Nanobody mutations against the large ribosomal subunit protein bL28

The target is the large ribosomal subunit protein bL28 from Bacteria, and the binder is a nanobody (VHH). Residues are numbered sequentially along each chain.

Target sequence: MSRECAVTEKKPMSGHNVSHANNKTKRRFDVNLQNVSLYSEKLKRSISLRVTNHGLRTIEHNGGIDAYVLSTPASKLSLIMRDLKKKLKSA

Starting nanobody sequence: EVQLVESGGGLVQPGGSLRLSCTASGMVSDIIFMGWYRQAPGNQRELAATISSRGRITYADSVKGRFTISRDKNTVYLQMNSLKPEDTAVYYCHLLGITSSDNIKQYWGQGTQVTVSS

The predicted pose of the binder on its target:
Amino acid sequence: MSRECAVTEKKPMSGHNVSHANNKTKRRFDVNLQNVSLYSEKLKRSISLRVTNHGLRTIEHNGGIDAYVLSTPASKLSLIMRDLKKKLKSA
Amino acid sequence: EVQLVESGGGLVQPGGSLRLSCTASGMVSDIIFMGWYRQAPGNQRELAATISSRGRITYADSVKGRFTISRDKNTVYLQMNSLKPEDTAVYYCHLLGITSSDNIKQYWGQGTQVTVSS
Repeated sequence: MSRECAVTEKKPMSGHNVSHANNKTKRRFDVNLQNVSLYSEKLKRSISLRVTNHGLRTIEHNGGIDAYVLSTPASKLSLIMRDLKKKLKSA
Repeated sequence: EVQLVESGGGLVQPGGSLRLSCTASGMVSDIIFMGWYRQAPGNQRELAATISSRGRITYADSVKGRFTISRDKNTVYLQMNSLKPEDTAVYYCHLLGITSSDNIKQYWGQGTQVTVSS
């Protein structure tokens, strides 16, 4: 499933909608991802995300999850983050 | 191994104040967040306040203006003023960090009871 880091653009060779999500690339993605909860002030709840340490630092550097998502173009966001961006814009 | 040691909970009357403290001991490489979560009986654990390594502070709406978080190195404090019965909960110290082996780790304290009752 959600083996892609929510922040980074690193993906399995052809993306998550392809068939080898649990084979030759699985080990690399598993060692780089951790599940964390990041609080959204605008949504008033915690958002559970799988991120790398690089992704977590990027989010904090940009001022937290709300600021990061709102300041990042949708084309550079993961699908989970694009959905979050839509929710943040309508809040 | 990181250990979180909490103190400062107790029983107070509505309108009262308490100050929680939490010290992280052990091998702590990069602290990203320290903060306080709380859990009332029958509810999910929810954020009360966090402070990041860069000094960014976040409060839940329910505590804004009444709670103040601060941090001195490996110690985080929560000053709780104008306490209400709704603030009754177990308060857990939380640390989110990155270890020297580049892994994200979360640590939780044992919890300290805060009871606001007349």

Structures and binding effects alike are computed, the latter from how a structure prediction model scores the interface; nothing here is measured.

The first design carries two mutations, I to Y at position 32 in CDR1 and S to T at position 52 in CDR2. In the starting nanobody, I32 packs against the target's L56, while S52 hydrogen-bonds to the target's E60 and rests against it. The pair is inferior by the score, so the starting nanobody remains the working design. The model gives no pose clear enough to show what Y32 and T52 touch, and with both changed at once the loss can't be assigned to either.

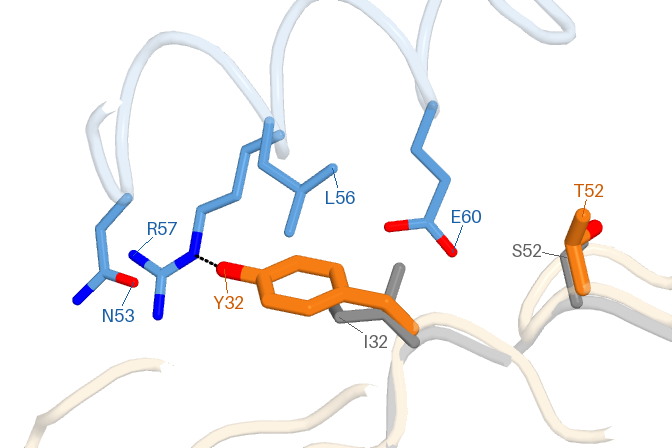
The I32Y and S52T mutations, with the old side chains in gray, the new ones in orange and target residues N53, L56, R57 and E60 in blue. In every panel, a dashed line is a polar contact in that particular model; the text follows the consensus of the predictions, so the two can differ.

The next design has S to K at position 53 in CDR2, where the serine makes no lasting contact with the target. This mutation is predicted to be beneficial, and S53K enters the working design. K53 packs against the target's E60 and hydrogen-bonds to it through its own backbone. Nearby, R54 gains a backbone hydrogen bond and a salt bridge to E60, and F33 reaches L56, while R56 gives up its salt bridge with E60 and Q106 its hydrogen bond to the backbone of N35. A likely reason is that a positive side chain suits the surroundings of the acidic E60.

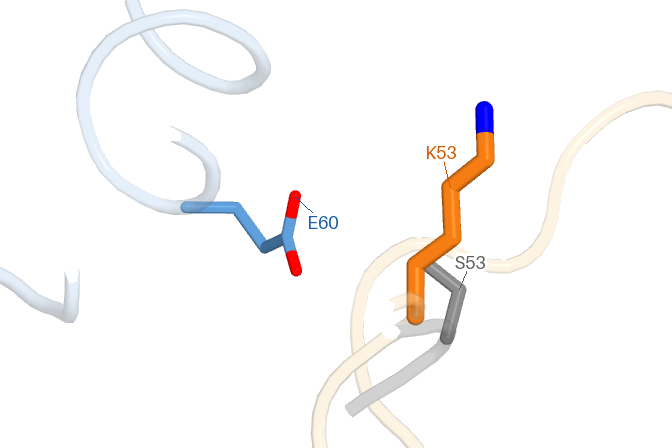
The S53K mutation beside target residue E60.

R to N at position 54, also in CDR2, changes a residue that is busy in the working design: R54 packs on the target's E60 and H61, hydrogen-bonds to both and forms a salt bridge with E60. The calculation disfavors the change, and R54 stays. N54 only grazes E60 and H61, and two binder neighbors loosen as well, with F33 leaving L56 and K53 no longer packing on E60. Asparagine is shorter and uncharged, so it probably can't replace what arginine does next to an acid.

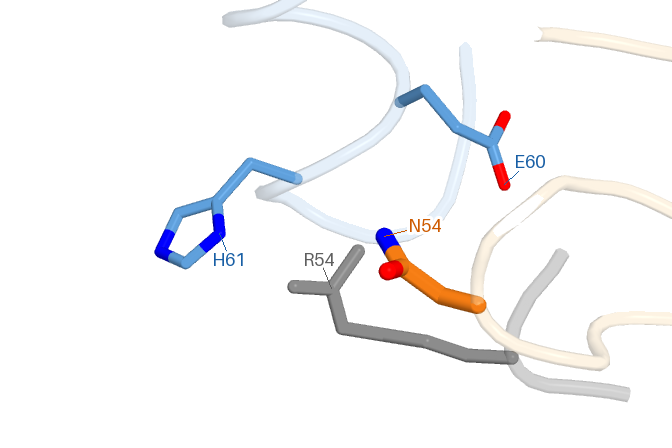
The R54N mutation beside target residues E60 and H61.

At position 58, at the far end of CDR2, T to N is the next mutation. T58 packs on the target's Y39 and E41 and hydrogen-bonds to E41. The change is predicted to be neutral, and the working design keeps its threonine. N58 still packs on Y39 and still hydrogen-bonds to E41, though it no longer packs on E41, and Q106 picks up contacts with N35 and V36. One small polar residue seems to stand in for another here.

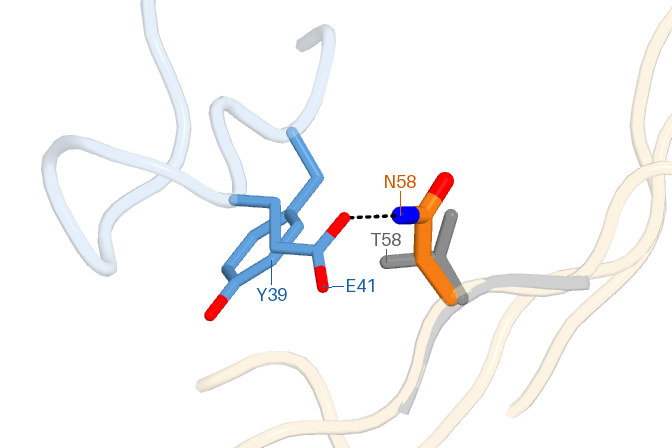
The T58N mutation beside target residues Y39 and E41.

Position 54 comes up again, this time with R to K, which keeps the positive charge that R54 places beside the target's E60 and H61. The modelled interaction gets weaker, and the arginine is retained. K54 makes only slight contact with H61 and none with E60. S52 also loses its hydrogen bond and packing on E60, even though R56 regains a salt bridge there. Charge alone is apparently not enough; arginine's larger head group can make more hydrogen bonds than lysine's single amine.

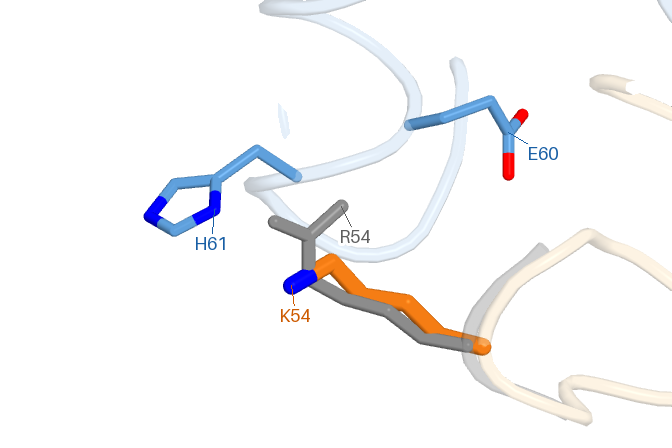
The R54K mutation beside target residues E60 and H61.

In CDR3, Q to E at position 106 replaces a side chain that lies only loosely against the target's N35, V36 and S37. By the score this design is superior, and Q106E joins S53K in the working design. Yet E106 makes no lasting contact of its own. I104 now packs on V36, while F33 loses L56. These contacts don't explain the gain.

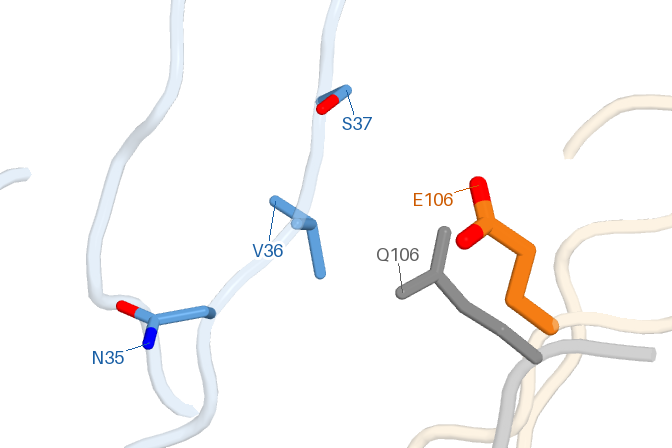
The Q106E mutation beside target residues N35, V36 and S37.

Another design pairs M to I at position 34 in CDR1 with T to N at position 58. M34 has no lasting contact with the target, and T58 again packs on Y39 and E41 and hydrogen-bonds to E41. Together the two are predicted to impair binding, and neither is kept. I34 is as remote from the target as M34 was. N58 holds on to Y39 but loses E41 altogether, which may contribute. T58N alone was neutral, but in a working design that still had Q106, so the blame can't be firmly placed on M34I.

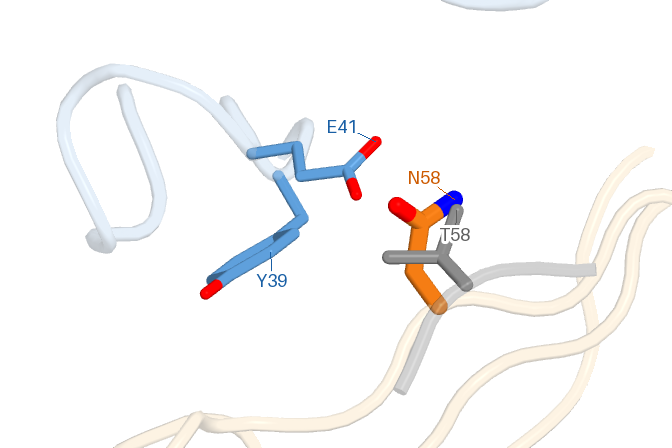
The T58N mutation, from the design that also carries M34I, beside target residues Y39 and E41.

I to F at position 32 tests an aromatic ring in CDR1, where I32 packs on the target's L56 and E60. The calculation strongly disfavors it, and I32 remains. F32 still packs on L56 but trades E60 for R57. More is lost in CDR2: K53 and R54 both drop their backbone hydrogen bonds to E60, and R54 no longer packs on H61. The larger ring may not fit without disturbing its neighbors.

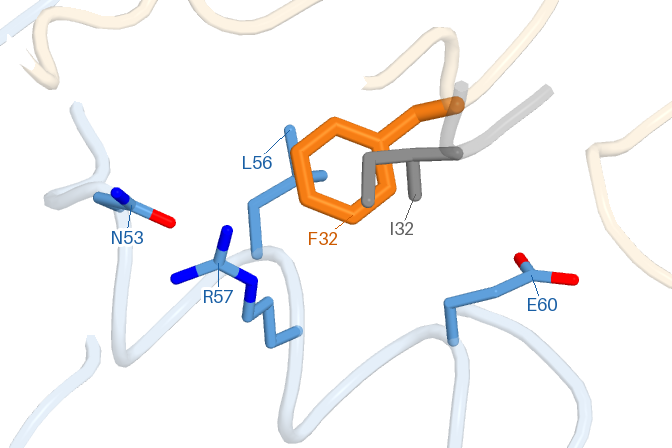
The I32F mutation beside target residues N53, L56, R57 and E60.

S to R at position 52 puts a long, charged side chain where the small S52 hydrogen-bonds to the target's E60 and packs on it. This is predicted to be strongly deleterious, and the serine stays in place. R52 does form a salt bridge with E60, but F33 and K53 stop packing on that same residue, and K53 loses its backbone hydrogen bond. The likely problem is bulk, with the arginine crowding out binder residues that already share E60.

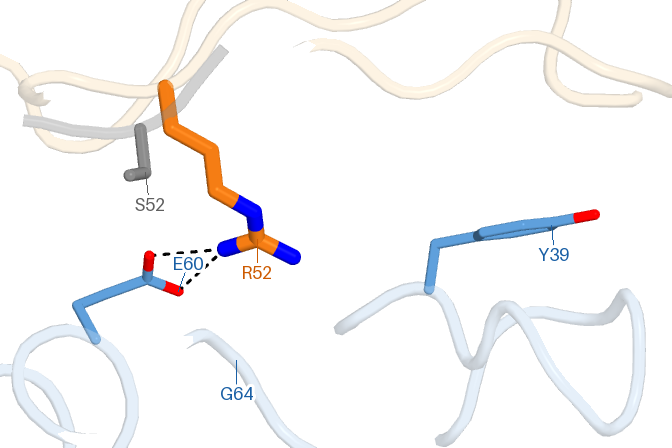
The S52R mutation beside target residues Y39, E60 and G64.

Two mutations come together in the next design, D to E at position 30 in CDR1 and T to I at position 58. D30 forms a salt bridge with the target's R57, and T58 makes its usual contacts with Y39 and E41. The pair is predicted to improve binding, and both mutations are carried forward. E30 keeps the salt bridge and also packs on R57, while I58 packs on Y39 and E41 without the hydrogen bond. D102 gains a salt bridge with R57 and loses its side-chain hydrogen bond to N53. The longer acid and the greasier isoleucine could each help, but they aren't separated.

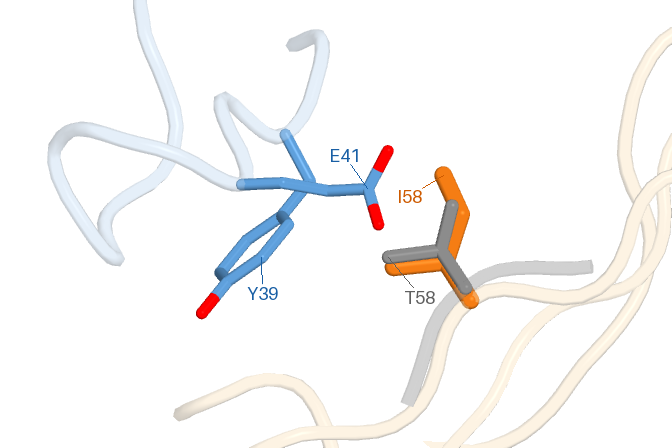
The T58I mutation, from the design that also carries D30E, beside target residues Y39 and E41.

E to K at position 30 and D to N at position 102 in CDR3 both alter residues that form salt bridges with the target's R57; D102 also holds N53 through a backbone hydrogen bond. The design is inferior by the score, and both acids are kept. K30 sits near R57 with the same charge, and N102 retains only the backbone hydrogen bond to N53. Removing two negative charges around an arginine, and adding a positive one, is a plausible cause, though the share of each mutation is unknown.

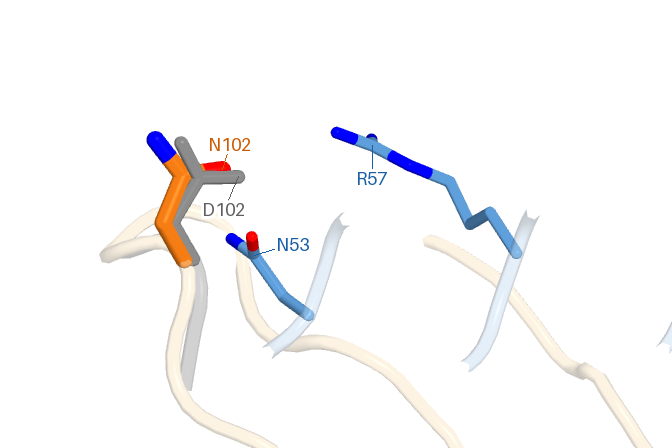
The D102N mutation, from the design that also carries E30K, beside target residues N53 and R57.

Position 32 is changed once more, from I to E, in a working design where I32 packs on the target's L56 and E60. The mutation is predicted to be deleterious, and I32 stays. E32 packs on L56 and R57 but lies close to E60, which carries the same negative charge. That repulsion probably outweighs the contacts gained elsewhere: F33 with L56, D102 with N53, and E106 with the backbone of S37.

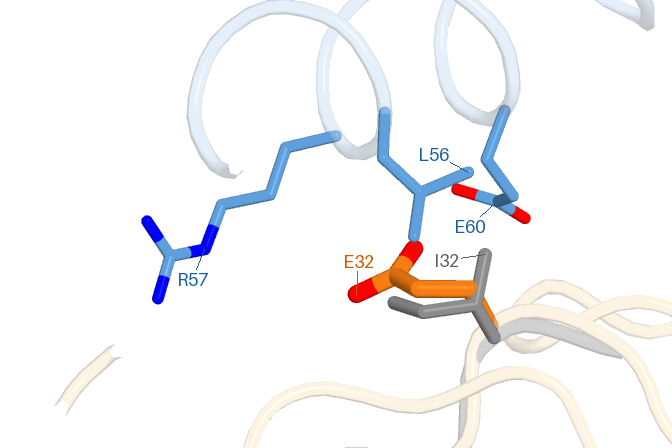
The I32E mutation beside target residues L56, R57 and E60.

Next come I to G at position 58 and I to M at position 104 in CDR3. I58 packs on the target's Y39 and E41; I104 packs on Q34, V36, V51, N53 and L56 and has a backbone hydrogen bond to Q34. The modelled interaction becomes much weaker, and both isoleucines are kept. G58 hardly meets E41, whereas M104 keeps every earlier contact and adds T52 and a backbone hydrogen bond to N53. The missing side chain at 58 is therefore the likelier cause, though the two mutations aren't tested apart.

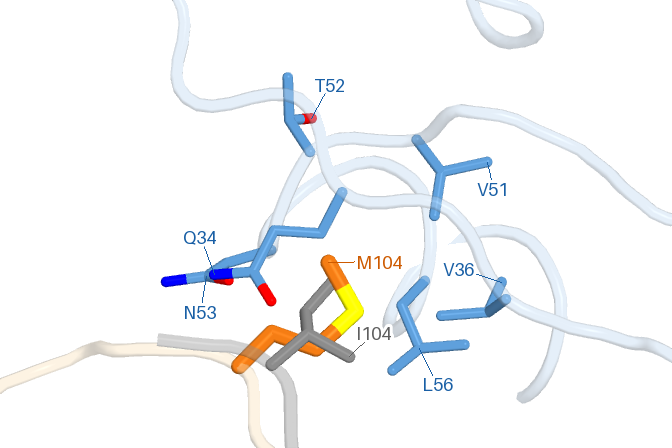
The I104M mutation, from the design that also carries I58G, beside target residues Q34, V36, V51, T52, N53 and L56.

In CDR2, R to T at position 56 affects a residue that forms a salt bridge with the target's E41, hydrogen-bonds to the backbone of G63 and packs on G63. The score barely moves, and R56 is left as it was. T56 keeps only the packing on G63. However, the binder's K64 now forms a salt bridge with E41, which may make up for the lost charge, and the binder's N103 hydrogen-bonds to the target's N32.

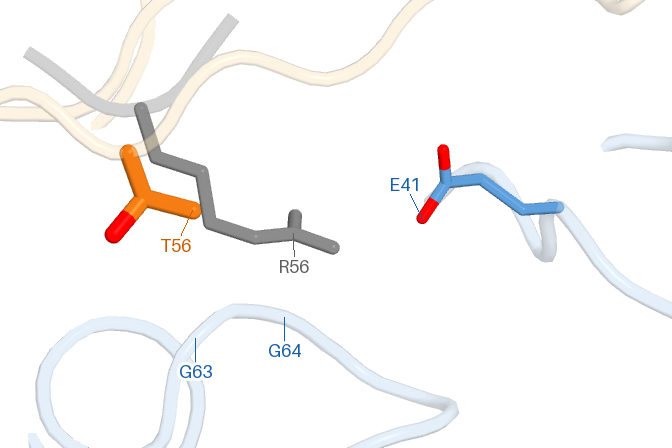
The R56T mutation beside target residues E41, G63 and G64.

I to V at position 104 trims the CDR3 residue that packs on the target's Q34, V36, V51, N53 and L56. The calculation favors it, and I104V enters the working design. V104 packs on V51, T52, N53 and L56, giving up Q34 and V36. Around it, F33 reaches L56, L96 reaches L38 and E106 packs on V36, although E30 no longer packs on R57. A slightly smaller side chain may let these neighbors settle closer.

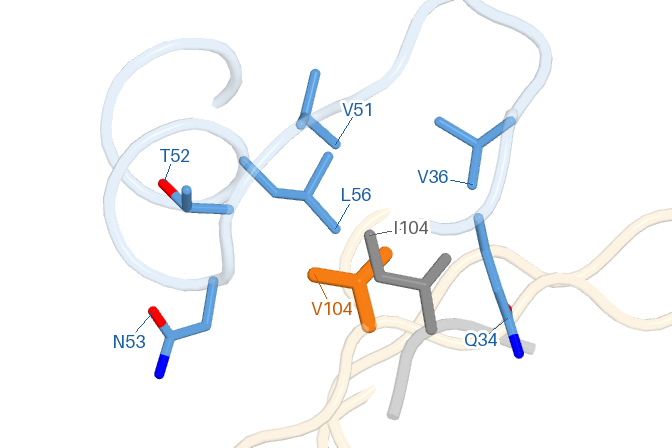
The I104V mutation beside target residues Q34, V36, V51, T52, N53 and L56.

F to H at position 33 in CDR1 replaces a ring that packs on the target's L38, L56 and E60. It is predicted to impair binding severely, and F33 is retained. H33 touches only L38, and faintly. L96 also leaves L38, R54 loses its backbone hydrogen bond to E60, and Y37 its hydrogen bond to S46. Histidine is smaller and more polar than phenylalanine, so it is probably a poor match for the two leucines.

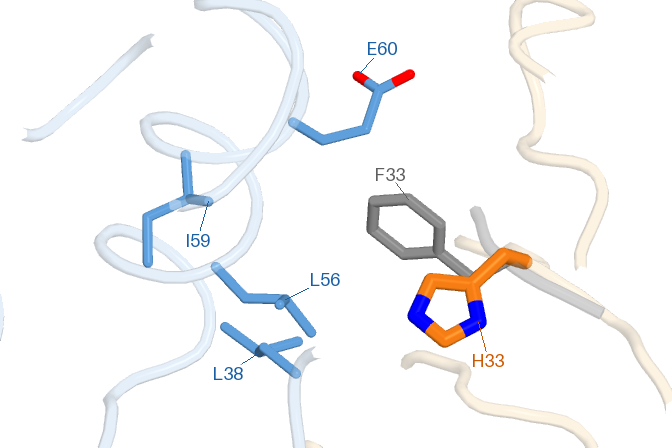
The F33H mutation beside target residues L38, L56, I59 and E60.

The best design overall is thus the one with D30E, S53K, T58I, I104V and Q106E. It scores far above the starting nanobody, and its interface is modelled with confidence.

Final nanobody sequence: EVQLVESGGGLVQPGGSLRLSCTASGMVSEIIFMGWYRQAPGNQRELAATISKRGRIIYADSVKGRFTISRDKNTVYLQMNSLKPEDTAVYYCHLLGITSSDNVKEYWGQGTQVTVSS

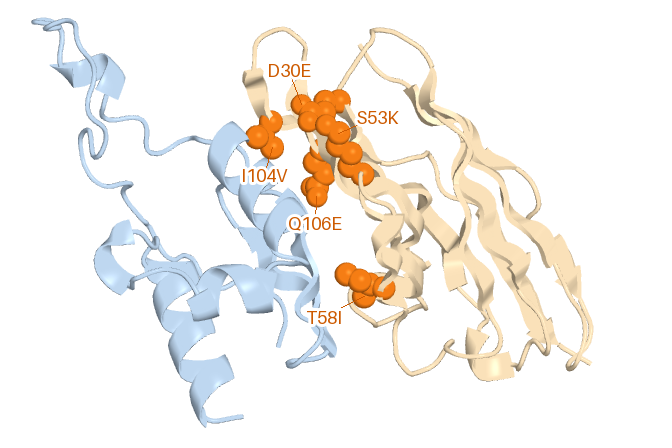
The whole final complex, with the target in pale blue, the binder in pale orange and the side chains that differ from the start as orange spheres.

What the predictions favor against bL28 is a greasy center ringed by matched charges. The target's L38 and L56 call for hydrophobic side chains: F33 should stay a large aromatic rather than histidine, and I32 should stay isoleucine, since phenylalanine and glutamate both score worse. At position 104 valine is preferred to isoleucine. The acidic E60 wants arginine at 54, where neither lysine nor asparagine suffices, and lysine at 53, but a small serine at 52, where arginine is strongly disfavored. The basic R57 appears to want acids at 30 and 102, though the evidence against losing them comes from a joint change. Beside Y39 and E41, position 58 accepts threonine or asparagine and probably gains from isoleucine, while glycine there is a likely liability; these last two readings also rest on paired mutations. Position 56 is tolerant, and glutamate at 106 is favored for reasons the contacts leave open. The main things to avoid are bulk beside S52, like charges facing E60 or R57, and polar or missing side chains where the target offers a greasy surface.